# Mutating an antibody Fv against a DUF2267 domain-containing protein

Target, a DUF2267 domain-containing protein from Micromonosporaceae: MAELEFFEKVAARAGVPADTARSLTEATLRTLGERISGGQAADLADHVAHELRPLLSRARSEEPEAFGPEEFLRRVAERAGQPPEAAERGVRAVLQTLHRVVGHRKFEGALAQLPREIGALAQPVPREP

Starting Fv: VH: QVQLVQSGAEVKKPGSSVKVSCKASGYTFSDYYIHWVRQAPGQGLEWMGIIYMLIGLIYYNQRFKGRVTITADESTSTAYMELSSLRSEDTAVYYCARSYLLGSDLDYWGQGTLVTVSS VL: DIVMTQTPLSLSVTPGQPASISCRSSQSLVNSDGINYLHWYLQKPGQSPQLLIYKASNRFSGVPDRFSGSGSGTDFTLKISRVEAEDVGVYYCMQTFGFLPTFGQGTKLEIK

The site centres on the target's Q82–R89 stretch, where a loop runs into a helix. Target P83 and P84 offer a nonpolar surface to light-chain Y37, F97 and F99 and heavy-chain L102. Target E85 pairs with light-chain Y37 and K55, and target E88 with heavy-chain Y33 and the backbone of CDR-H3. Further out, CDR-L1 reaches target P17 and T20, CDR-H2 covers E70, R74, A120 and L121, and CDR-H3 meets the V125–E128 loop.

Residues are numbered sequentially along each chain, without an antibody numbering scheme. All structures and binding effects here are computed predictions, not laboratory measurements. Each mutant is built on and compared with the working design, meaning the best so far, initially the starting Fv.

## CDR-L3 near target P84

Light-chain T96P is expected to reduce affinity sharply. The threonine only grazes target P84, yet with proline the Fv can no longer be placed reliably on the target. So slight a contact does not explain the result. Proline restricts the backbone and removes an amide hydrogen, so it may distort the loop that presents light-chain F97 and F99.

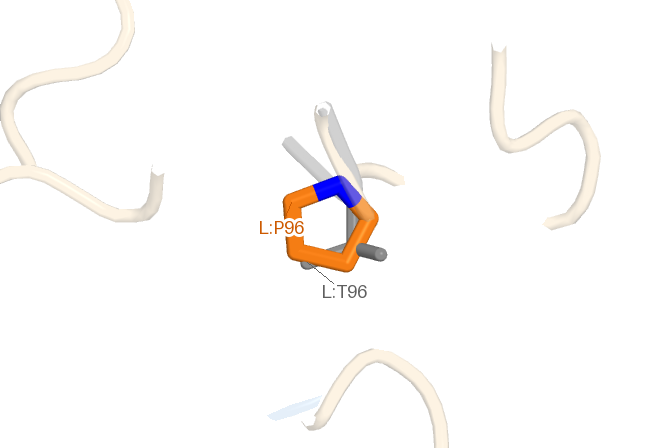
Light-chain T96P laid onto the working design's pose, with the old side chain gray and the new one orange; target residues, blue in close-ups, are too distant to appear. The close-ups each come from a single predicted structure, whose polar contacts are dashed; the text follows the consensus of the predictions, so the two can differ.

## The heavy chain at target E88 and the V125–E128 loop

Heavy-chain Y33R is expected to leave affinity about unchanged. The tyrosine lies against target E88 and hydrogen-bonds to it. Arginine makes a salt bridge there instead, but brings its positive charge near target R92, which may cancel the benefit. Elsewhere, heavy-chain L102 gains a backbone hydrogen bond with target E85, and light-chain S32 loses its bond to target T20. The working design keeps tyrosine.

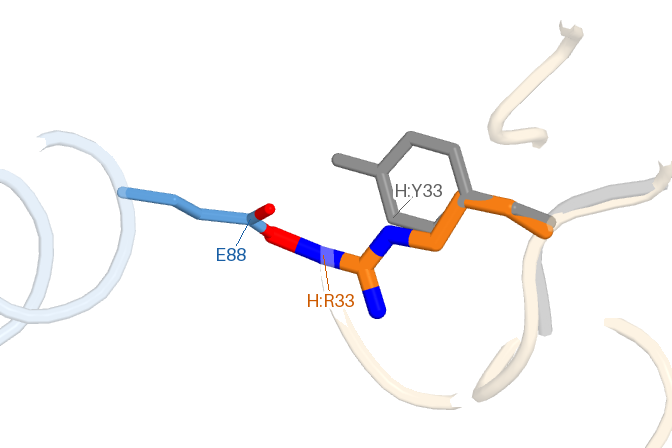
Heavy-chain Y33R beside target E88.

With heavy-chain Y100L, the expectation is enhanced affinity. The tyrosine rests against target V125 and E128 and hydrogen-bonds to the backbone of P126, whereas leucine only brushes P126 and E128. Heavy-chain L57 picks up contact with target P69, and heavy-chain S104 with target E85. Meanwhile, the hydrogen bonds from light-chain S32 to target T20 and from light-chain Y37 to target E85 disappear.

These mixed changes do not clearly explain the gain, though a smaller side chain may let CDR-H3 settle better against the central helix. Y100L joins the working design.

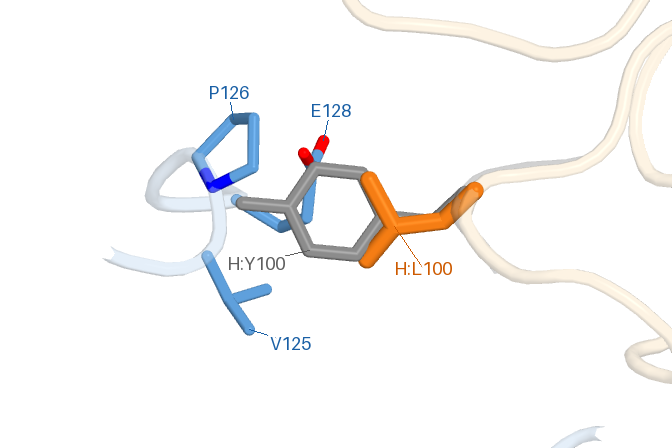
Heavy-chain Y100L with target V125, P126 and E128.

## Around target P83, E85 and E88

Light-chain Y37R is expected to reduce affinity greatly. In the working design, this CDR-L1 ring lies across target P83 and E85, and the mutant has no dependable binding pose. Arginine might look like a partner for the glutamate, but it probably covers the proline less well, and it adds positive charge in the vicinity of light-chain K55 and target R89.

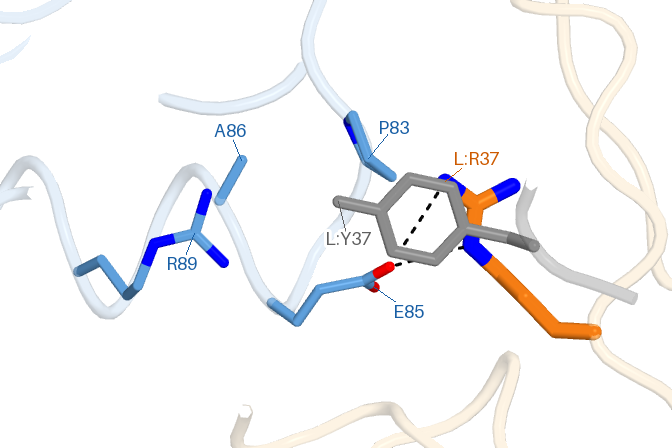
Light-chain Y37R with target P83, E85, A86 and R89.

A large drop in affinity is also predicted for light-chain Y37I. The tyrosine's packing against target P83 and E85 gives way to an uncertain placement of the whole Fv. Since isoleucine is neutral, unwanted charge cannot explain both mutants. Loss of the broad, flat ring could.

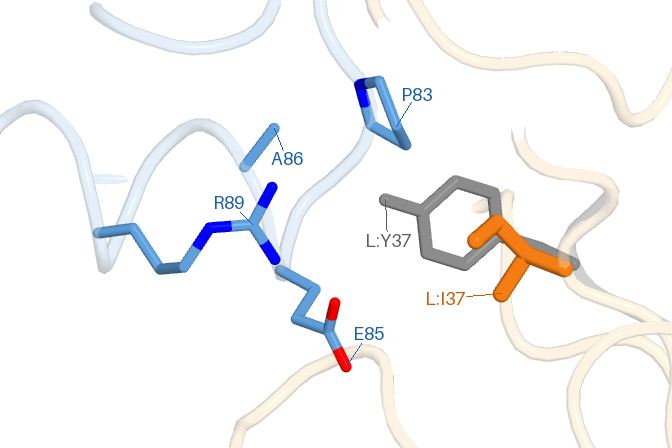
Light-chain Y37I overlaid on the working design's pose, near target P83, E85, A86 and R89.

Heavy-chain Y33R, now on the design carrying Y100L, is expected to reduce affinity severely. The tyrosine still packs against and hydrogen-bonds to target E88, but this time the arginine mutant yields no trustworthy complex. The same mutation was neutral earlier, so its effect appears to depend on heavy-chain position 100. The contacts do not reveal why, though the interface may tolerate losing either tyrosine but not both.

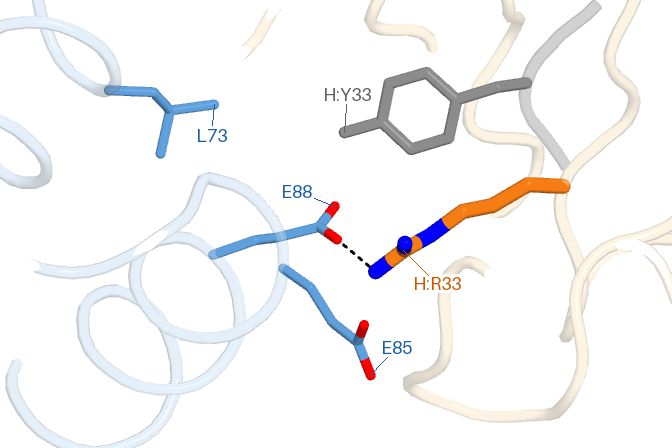
Heavy-chain Y33R with target L73, E85 and E88.

## CDR-H2 against target E117–L121

Heavy-chain I55W is expected to reduce affinity. Isoleucine sits against target P69, E117, A120 and L121. Tryptophan keeps E117, A120 and L121, gives up P69 and reaches L73 and E88, while heavy-chain R98 gains a salt bridge with target E128. New contacts need not mean a better fit: the bulky ring may crowd target E88, which already has hydrogen-bonding partners. Isoleucine stays.

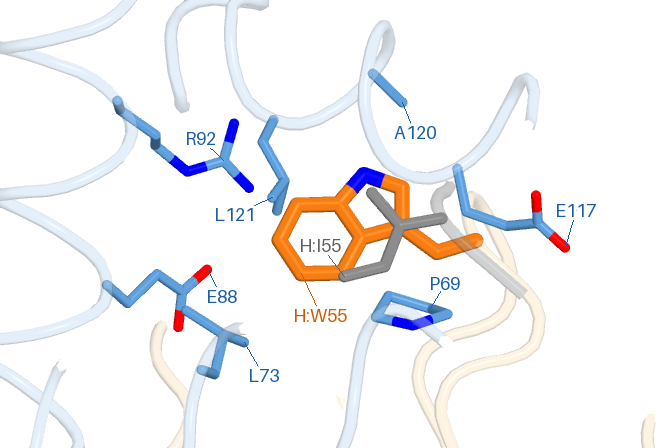
Heavy-chain I55W among target P69, L73, E88, E117, A120 and L121.

## The loops surrounding target P83 and P84

For light-chain F99N, predicted affinity falls steeply. This CDR-L3 phenylalanine contacts target L73, R74, A77 and P84, spanning two helices. With asparagine, no convincing pose emerges. A short polar amide is presumably a poor cover for this largely nonpolar patch.

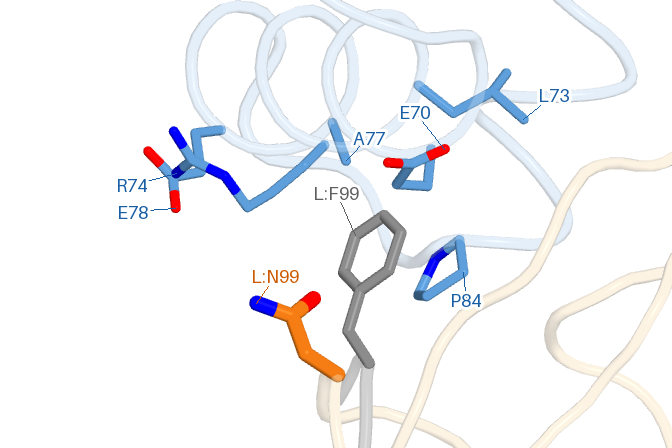
Light-chain F99N superimposed on the working design's pose, facing target L73, R74, A77 and P84.

Heavy-chain L102K is expected to reduce affinity drastically. This CDR-H3 leucine touches target L73 and P84, while its backbone hydrogen-bonds to target E88 and to the backbone of E85. The mutant cannot be positioned with confidence. Lysine could in principle make the same backbone bonds, so the likelier problem is burying a charge against leucine and proline.

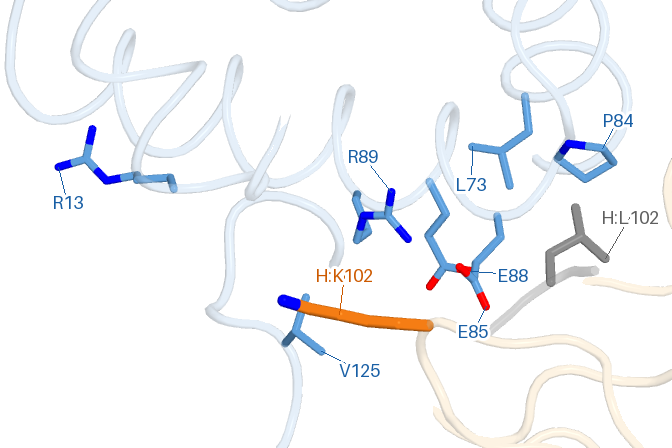
Heavy-chain L102K laid onto the working design's pose, with target L73, P84, E85, E88 and R89.

Much weaker binding is predicted for light-chain N31S. The CDR-L1 asparagine hydrogen-bonds to target Q82 and leans on P83, and serine leaves the binding mode unresolved. Although both residues are polar, serine may be too short to do both jobs.

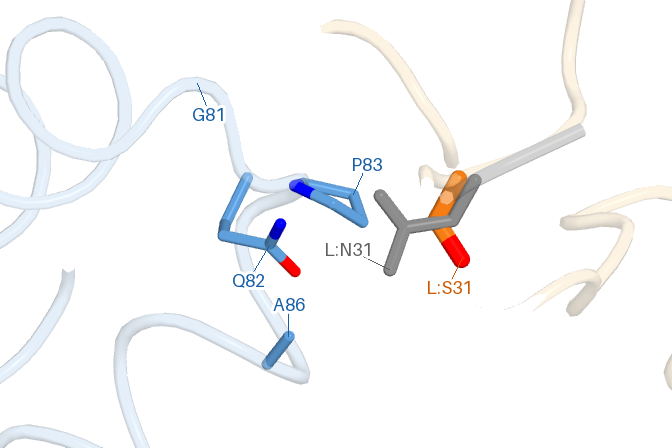
Light-chain N31S overlaid on the working design's pose, beside target G81, Q82, P83 and A86.

Heavy-chain G103I is expected to reduce affinity by a wide margin. The CDR-H3 glycine makes only glancing contact with target P84 and E85, and the isoleucine mutant gives no reliable complex. There may be no room for a branched side chain, or the loop may need backbone angles that favor glycine.

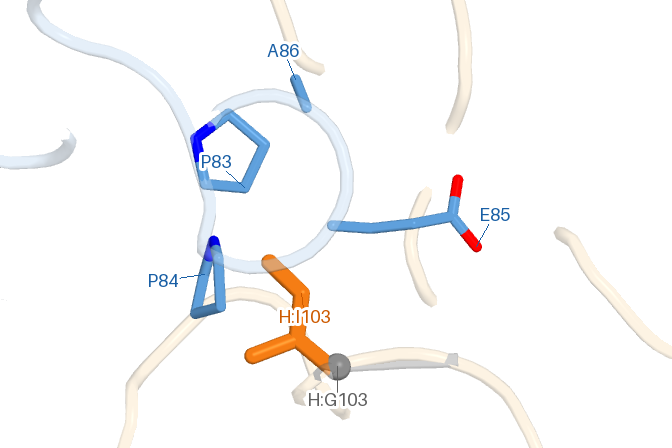
Heavy-chain G103I placed on the working design's pose, near target P83, P84, E85 and A86.

Light-chain Y37L brings a large predicted loss of affinity. The ring that covers target P83 and E85 is gone, and no credible pose remains. Leucine branches differently from isoleucine yet fares similarly. Taken with arginine, this suggests that the position needs tyrosine's shape, and perhaps its hydroxyl, beyond simple hydrophobicity.

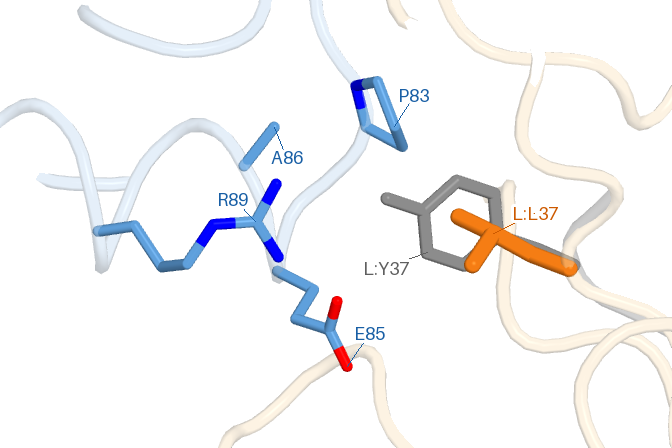
Light-chain Y37L superimposed on the working design's pose, with target P83, E85, A86 and R89.

Light-chain F99G is expected to reduce affinity heavily. It removes the side chain that contacts target L73, R74, A77 and P84, and the Fv's placement becomes uncertain. Glycine adds no polar group, so lost packing is the simplest explanation covering both this mutant and F99N.

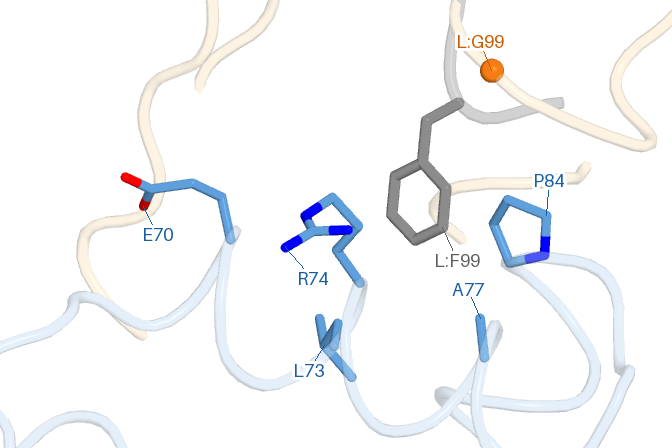
Light-chain F99G laid onto the working design's pose, facing target E70, L73, R74, A77 and P84.

## CDR-L1 at target P17 and T20

Light-chain D33S is expected to enhance affinity greatly. In the working design, the aspartate touches target P17 but lacks the salt bridge to target R89 seen in the starting Fv. Serine keeps the P17 contact and adds a hydrogen bond to target T20, and light-chain Y37 regains its bond to target E85. A small neutral hydroxyl is plausibly easier to shield from water than an unpaired carboxylate, and it may let the loop seat better. D33S is carried forward.

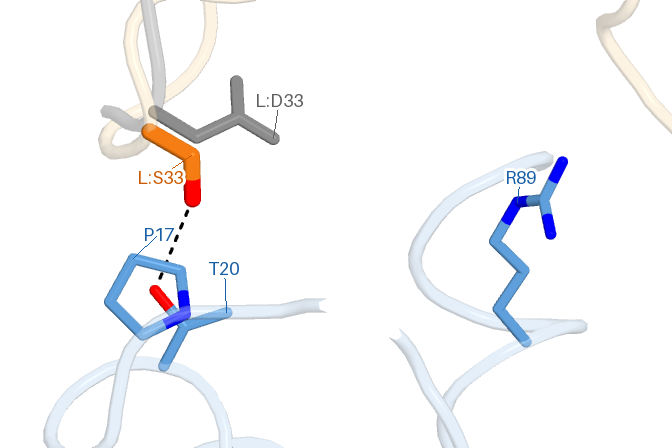
Light-chain D33S with target P17, T20 and R89.

## What this target wants

The best design combines heavy-chain Y100L with light-chain D33S. It has a confidently modelled interface and is expected to bind far better than the starting Fv.

Final Fv: VH: QVQLVQSGAEVKKPGSSVKVSCKASGYTFSDYYIHWVRQAPGQGLEWMGIIYMLIGLIYYNQRFKGRVTITADESTSTAYMELSSLRSEDTAVYYCARSLLLGSDLDYWGQGTLVTVSS VL: DIVMTQTPLSLSVTPGQPASISCRSSQSLVNSSGINYLHWYLQKPGQSPQLLIYKASNRFSGVPDRFSGSGSGTDFTLKISRVEAEDVGVYYCMQTFGFLPTFGQGTKLEIK

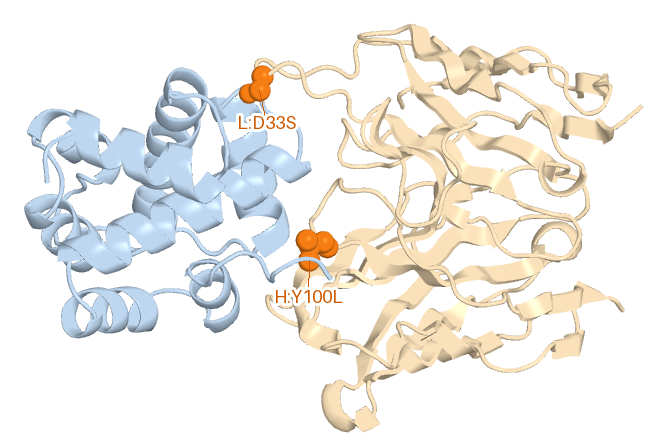
The final complex, with the target pale blue, the Fv pale orange, and heavy-chain L100 and light-chain S33 as orange spheres.

The predictions favor preserving the close fit around target Q82–E88. On the light chain, that means the N31 amide at target Q82, the Y37 ring over P83 and E85, and an aromatic F99 on the patch formed by L73, R74, A77 and P84. On the heavy chain, they favor a nonpolar L102 with its backbone bonds to target E85 and E88, glycine at 103, Y33 against target E88, and a moderately sized hydrophobic residue at 55.

The predicted gains come from smaller side chains at the edges: leucine at heavy-chain 100 beside the target's V125–E128 loop, and serine at light-chain 33 beside target P17 and T20. The predictions argue against replacing the central rings, shortening light-chain N31, introducing positive charge in the core, adding bulk at heavy-chain 55 or 103, and putting proline at light-chain 96. They also favor rechecking any apparently neutral mutation once another part of the interface has changed.